Interviewer: What is the target, and where does the binder sit?

Designer: It is a sensor domain-containing protein from Nocardia. A 68-residue minibinder lies across its strands, reaching an adjoining helix and several loops. All structures here, and all verdicts on whether binding rises, falls or holds, are computed rather than measured.

Interviewer: The target sequence is: MGDQFSGAISRATTSYSDPNFASIDIDAASYADDGAAQAFSSIQQLLRQCTEYSGTDADRNSLSYRIDKFQQPPIGDVSVAFEVRTSSQGMSLYSAATLIMVGSSVVQIAESAPQPIDPSAFHDLAERQVHRFKGIQGP

The starting binder is: MEATLRVPILVPVRPARLESDSVYRLRPAHPSADEEVDAELRPEPGVLSVGDRLFRRHELTLRARPAR

The predicted pose of the binder on its target:
């Protein structure tokens, strides 16, 4: 498997988790030239092609995944958000992610949870993380 | 050019699987003859419990490949 941020000249990752809650992952990558736009475009193309998957876990339970659009206000220069619904053993599990282009960088904020992800809370989280990222980049 | 997307997800697991390194391969539900996407789940650190159920973090990786 290749790297999501192949070609990046720098990277940063941060993760938060709660034993009773979702986990939140923030990944950022910076590029030379127009690399961020190319990386963003490549992931958008992948999302258009790949909506449903299935397989079997080690205990012979069915696993299925569906990727759908996730309604989010725009963040940064360009952003795309999606959700992944997992179905297994009669349960639904949820992930949401937004990929955001900011200058020469791409930032992904993702959340996973055993309950549906609140779109407004996710937006507030993603916006705060991009704001922090811009502060770290300096003036 | 190949594209890769990684997304964290939760997978329900039995306690015996909490330290497993098993990678699960997934197939598209509606495969296209012209384009194929490899998908797999790779376990990661992180366990959540809700009631009597256990969930383990996995990384879902999607990778587009040219058709053969």
């Amino acid at each position: 498997m290749g790297d999501q941020f192949s070609g990046a000249i720098s990277r940063a990752t941060t993760s938060y988790s709660d034993p009773n809650f979702a986990s939140i992952d923030i990944d950022a990558a910076s590029y030379a030239d127009d690399g961020a736009a190319q990386a963003f475009s490549s992931i958008q193309q992948l999302l258009r092609q790949c909506t449903e998957y299935s397989g079997t876990d080690a205990d012979r339970n069915s696993l299925s995944y569906r990727i759908d659009k996730f309604q989010q206000p725009p963040i940064g220069d360009v952003s795309v958000a999606f959700e992944v619904r997992t179905s297994s053993q009669g349960m639904s599990l949820y992930s949401a992610a937004t990929l955001i282009m900011v200058g020469s960088s791409v930032v992904q904020i993702a959340e996973s949870a055993p309950q549906p992800i609140d779109p407004s809370a996710f937006h507030d989280l993603a916006e705060r993380q991009v704001h922090r990222f811009k502060g770290i980049q300096g003036p | 050019m190949e594209a890769t997307l990684r997304v964290p997800i939760l997978v329900p697991v039995r306690p015996a699987r909490l330290e497993s390194d098993s990678v699960y391969r997934l197939r598209p539900a509606h495969p296209s003859a012209d384009e194929e996407v490899d998908a797999e789940l790779r376990p990661e650190p992180g366990v959540l419990s809700v009631g009597d159920r256990l969930f383990r973090r996995h990384e879902l990786t999607l990778r587009a490949r040219p058709a053969r």

Each round is compared with the baseline, the best design so far. Swaps and positions always refer to the binder.

Take V to F at position 11, where valine grazes target L63, Y65 and L93. Is binding better or worse?

Designer: Far worse, in the prediction, with no reliable pose. The ring may be too bulky there.

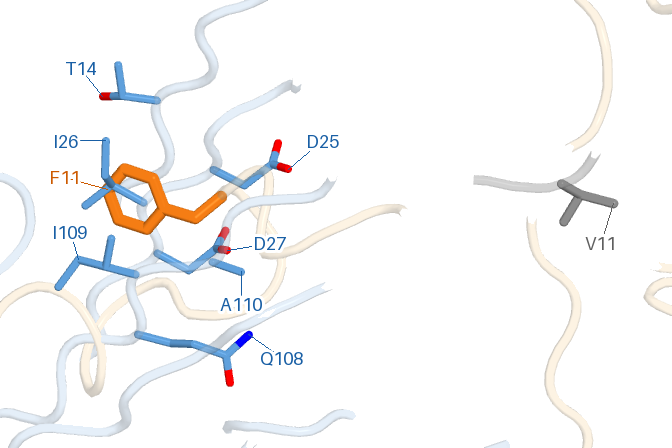
V to F at position 11, with the old side chain gray, the new one orange, and target residues including D25, Q108 and A110 blue. These views use one predicted model apiece and draw its polar contacts as dashes; the discussion ignores those that don't recur across predictions.

Interviewer: Consider L to V at position 62, which rests against target Y53. Worth it?

Designer: Probably not; predicted binding falls sharply, and no clear pose emerges. Valine may be too short to fill that space.

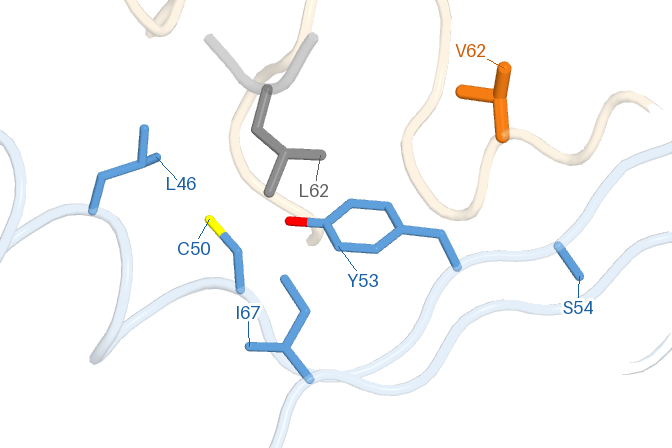
L to V at position 62, with target L46, Y53 and I67.

Interviewer: How do R to L at positions 6 and 17, plus L to Q at position 60, rank? The first arginine hydrogen-bonds to target G2, Q4 and Q108, the second salt-bridges D59, and the leucine brushes Y65 and V84.

Designer: Far below the baseline in predicted binding, with the placement uncertain. Losing the arginines' polar contacts could matter, but no swap is isolated.

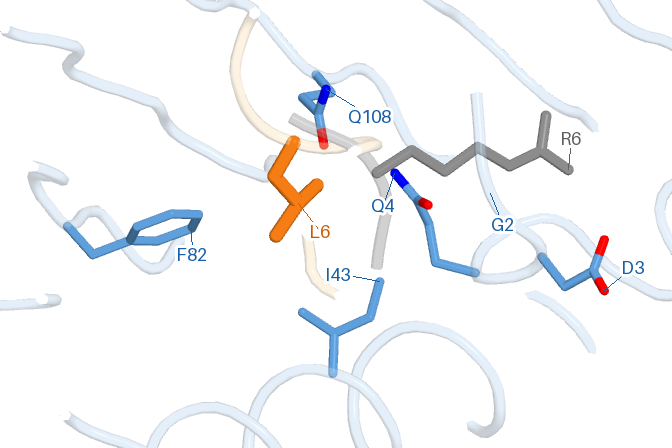
R to L at position 6, with target G2, Q4 and Q108.

Interviewer: Would P to A at position 12, L to K at position 26 and A to M at position 64 strengthen the grip? The proline meets target S88, M91 and L93, the leucine Y53, S54 and Y65, and the alanine skims L46 and Q49.

Designer: No, the modelled grip weakens greatly, leaving no dependable pose. Burying lysine's charge is one possible cause.

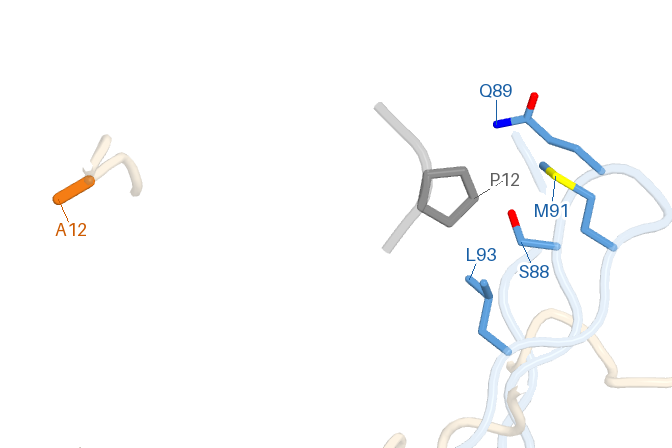
P to A at position 12, with target S88, M91 and L93.

Interviewer: Is E to L at position 35, against target Q49, an improvement?

Designer: Yes, a predicted improvement, and it becomes the baseline. Leucine keeps that contact, while binder S32 gains a hydrogen bond to target Q49 and binder L5 reaches target I43. An uncharged side chain probably sits more comfortably against this helix.

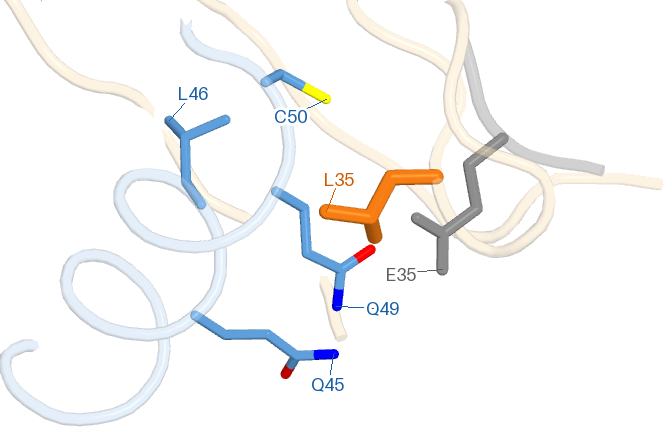
E to L at position 35, with target Q45, L46 and Q49.

Interviewer: Take A to K at position 29, L to V at position 41 and T to I at position 61. The alanine pairs backbones with target E52, the leucine touches Y65, and the threonine has no steady partner. Better or worse?

Designer: Better, by prediction, so all three carry forward. Lysine keeps the pairing, adds packing against target Y53 and S54, and hydrogen-bonds to S64. Valine retains Y65, and isoleucine has no steady contact. Lysine's reach may help, though the credit cannot be divided.

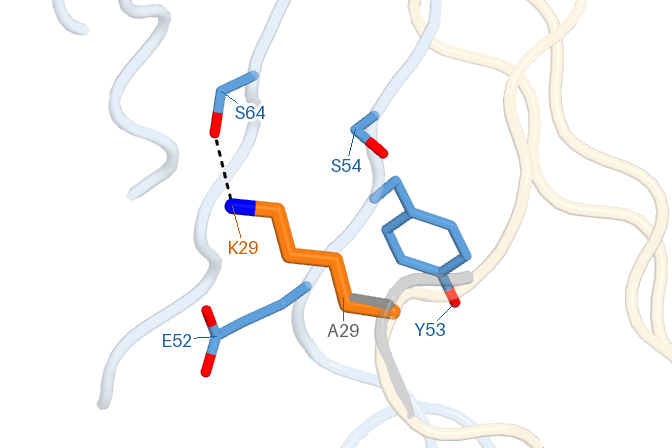
A to K at position 29, with target E52, Y53, S54 and S64.

Interviewer: What about L to V at position 35, still against target Q49? Worth it?

Designer: Not for binding; little change is expected, so leucine stays. Valine also meets Q49, suggesting a smaller nonpolar group suffices.

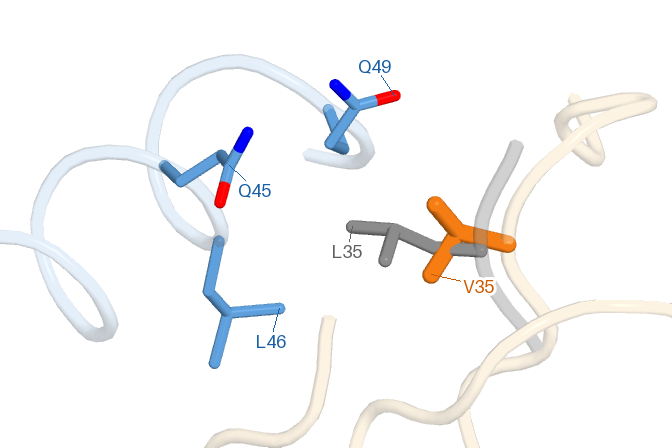
L to V at position 35, with target Q45, L46 and Q49.

Interviewer: Where would you rank T to S at position 4, R to E at position 17 and L to E at position 35? The threonine touches target D3 and Q4, the arginine A58 and D59, and the leucine Q49.

Designer: Below the baseline, as computed. The pose shifts, serine keeps only D3, and the swapped residues lose their D59 salt bridge and Q49 contact. Glutamate near target D59 may be repelled.

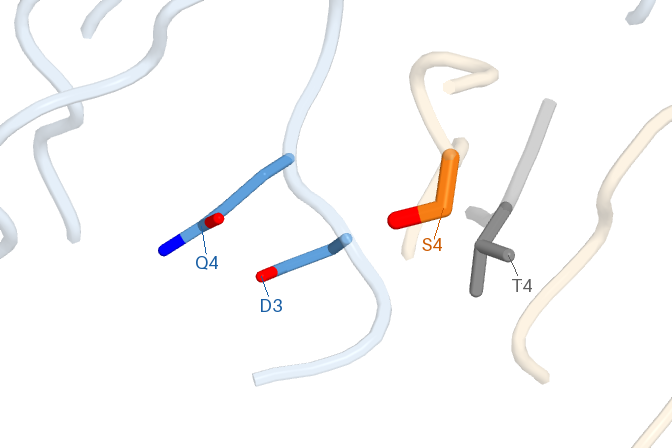
T to S at position 4, with target D3 and Q4.

Interviewer: Would A to P at position 39, against target Y53, tighten the hold?

Designer: No, it is predicted to loosen it greatly. Proline still touches Y53, but binder K29 loses its bond to target S64. Lacking an amide hydrogen, proline probably disturbs this binder strand.

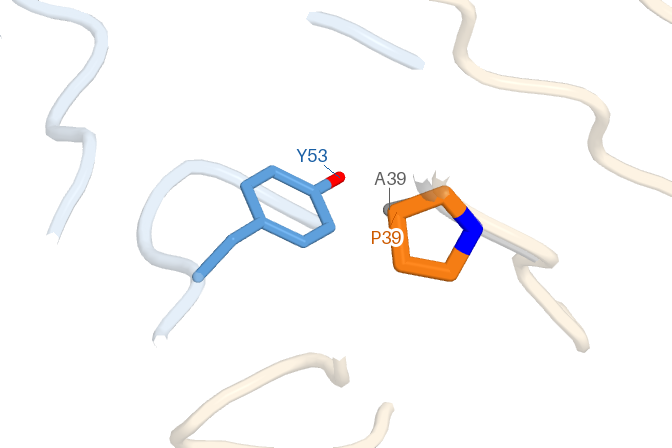
A to P at position 39, with target Y53.

Interviewer: Do L to F at position 5, Y to H at position 24 and K to M at position 29 improve things? The leucine contacts target I43, L47 and F82, the tyrosine D57, A58 and L63, and the lysine E52 through S54, plus S64.

Designer: No, a predicted regression. Phenylalanine keeps the same partners, but histidine loses L63 and methionine the S64 bond. Either loss could contribute.

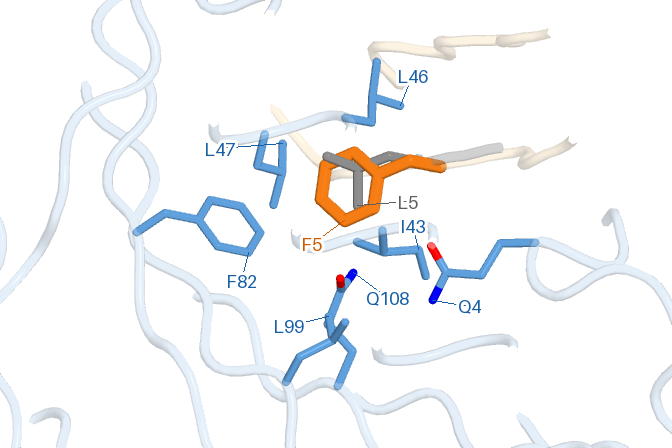
L to F at position 5, with target I43, L47 and F82.

Interviewer: Take M to F at position 1, Y to G at position 24 and R to L at position 25. The methionine lies on target S42 and Q45, the tyrosine on D57, A58 and L63, and the arginine grazes S54 and G55. Better or worse?

Designer: Much worse, as modelled. Phenylalanine keeps both contacts, leucine skims G55 and T56, and glycine only brushes D57. Binder R14 also loses its salt bridge to target D59. Removing the ring plausibly undermines this patch.

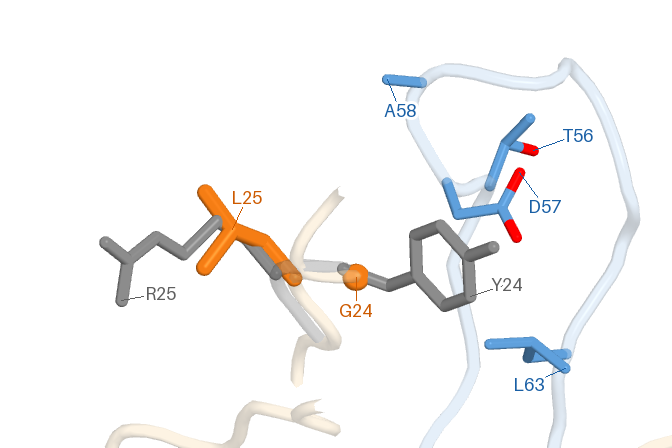
Y to G at position 24 and R to L at position 25, with target T56, D57, A58 and L63.

Interviewer: Is L to A at position 26 worth it? That leucine lies against target Y53, S54 and Y65.

Designer: Probably, yes. A gain is predicted, and this becomes the baseline. Alanine keeps only Y65, while binder V11 settles against target L63, and binder K29 loses its bond to target S64. The contacts don't clearly explain the gain; perhaps less bulk lets the strands seat better.

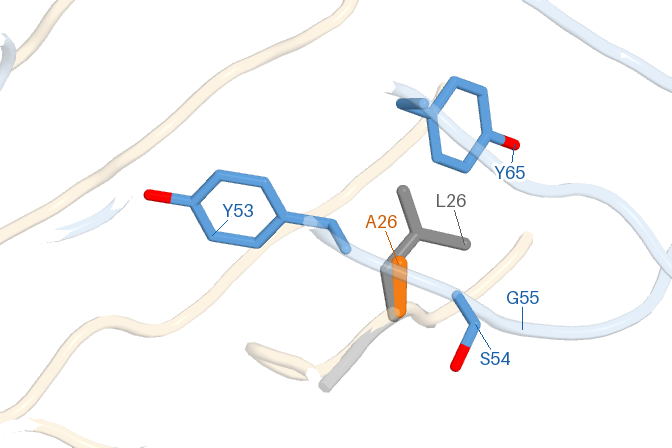
L to A at position 26, with target Y53, S54 and Y65.

Interviewer: How does R to T at position 27 rank? Arginine pairs backbones with target S54.

Designer: About level in predicted binding, so arginine stays. Threonine keeps the bond, which presumably depends little on the side chain.

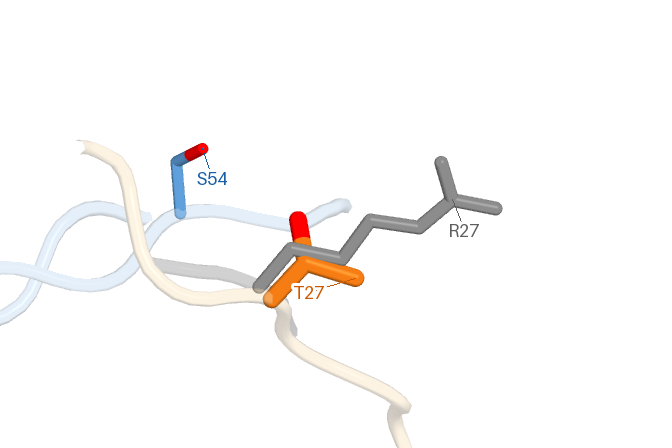
R to T at position 27, with target S54.

Interviewer: Would L to F at position 62, now touching target L46 and Y53, strengthen the grip?

Designer: No, computed binding stays roughly where it is, and leucine remains. Phenylalanine adds target I67, but binder Y24 loses target L63. Leucine's bulk seems sufficient.

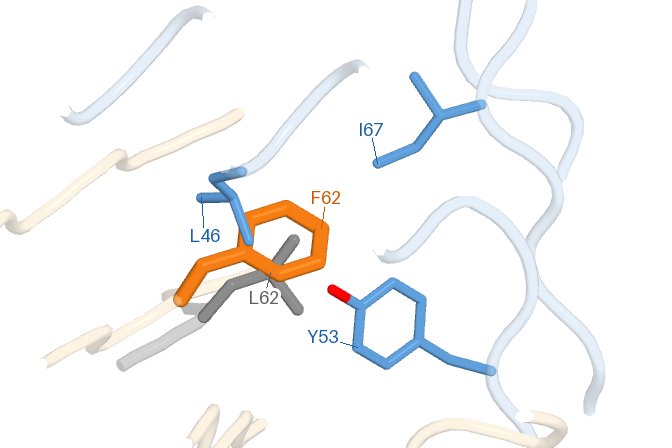
L to F at position 62, with target L46, Y53 and I67.

Interviewer: Are R to D at position 6, S to T at position 32 and R to E at position 63 an improvement? The first arginine contacts target Q4 and Q108, the serine bonds to Q49, and the second arginine touches target M1.

Designer: No, a large predicted regression, without a trustworthy pose. The new negative charges may repel target D3.

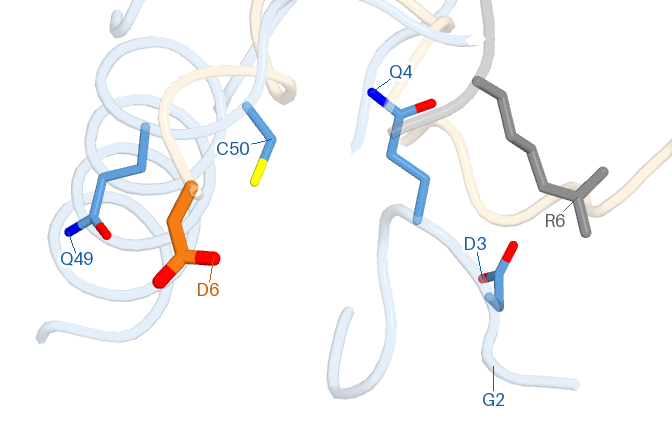
R to D at position 6, with target G2, D3 and Q4.

Interviewer: Take M to P at position 1, Y to E at position 24 and L to Y at position 35. The methionine meets target S42 and Q45, the tyrosine D57, A58 and L63, and the leucine Q49. Better or worse?

Designer: Far worse, by prediction. The new tyrosine adds a hydrogen bond to Q45, but proline has no steady contact and glutamate keeps only D57. Placing an acid beside that aspartate is one likely cost.

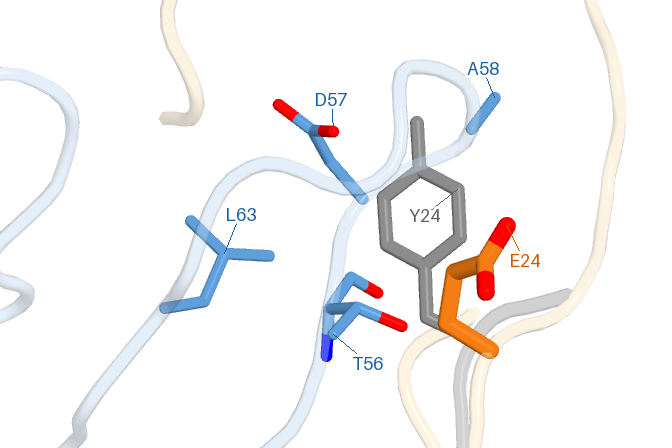
Y to E at position 24, with target D57, A58 and L63.

Interviewer: Consider L to D at position 5, L to P at position 10 and R to K at position 53. The first leucine touches target L47 and F82, the second A22, L93 and S112 through P114, and the arginine M91. Worth it?

Designer: Probably not; expected binding drops steeply, and the pose is unresolved. Charge in a greasy patch and a new proline in a strand could each hurt.

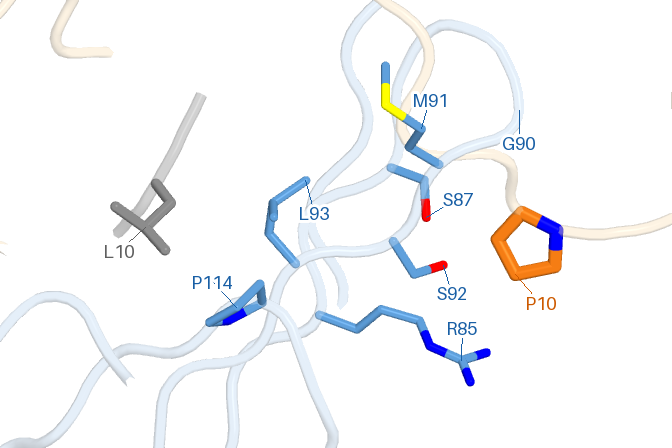
L to P at position 10, with target M91, L93 and P114.

Interviewer: Where does V to Q at position 41, against target Y65, rank?

Designer: Far below the baseline in the predictions. Glutamine hydrogen-bonds to Y65, but binder I9 and V11 lose their packing against target Y65 and L63, respectively. A polar group probably disrupts this nonpolar cluster.

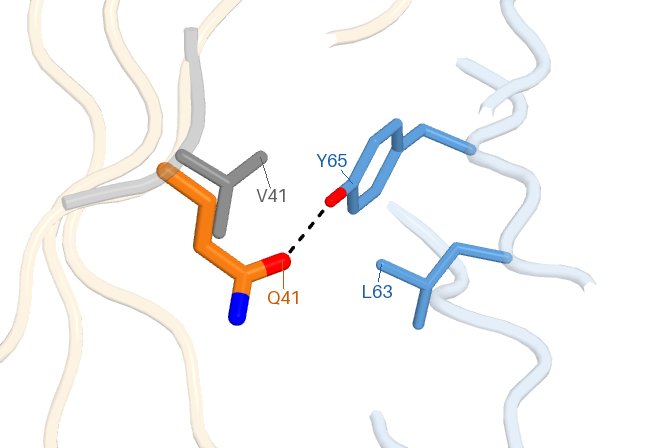
V to Q at position 41, with target L63 and Y65.

Interviewer: Which design comes out best overall?

Designer: The one carrying binder A26, K29, L35, V41 and I61. It has a confidently modelled interface and is predicted to bind far better than the start: MEATLRVPILVPVRPARLESDSVYRARPKHPSADLEVDAEVRPEPGVLSVGDRLFRRHELILRARPAR

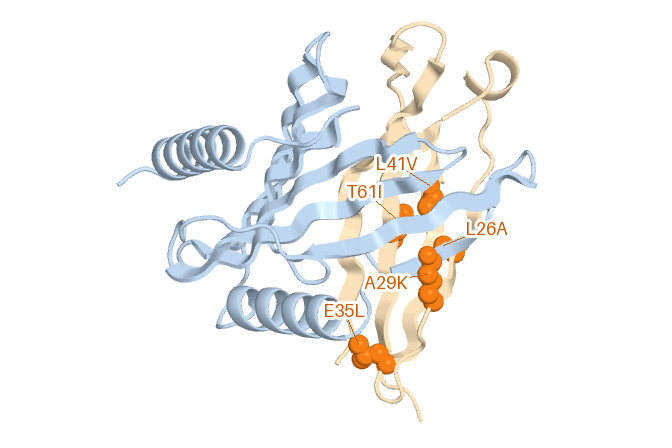
The final complex, with the target pale blue, the binder pale orange and side chains that differ from the start as orange spheres.

Interviewer: So what does this target want from a binder?

Designer: The predictions favor nonpolar packing along the binder's first strand: position 5 against target L47 and F82, and positions 10 and 12 around target L93. They favor compact side chains at 11 and 26, leucine or valine at 35, a nonpolar residue at 41, and leucine or phenylalanine at 62. Positions 27 and 29 pair backbones with the target's strand.

On evidence from grouped swaps only, they also favor tyrosine at 24, lysine at 29, and arginines at 6 and 17, near target D3 and D59. They argue against acids facing those aspartates, polar groups in the nonpolar clusters, and proline at 39.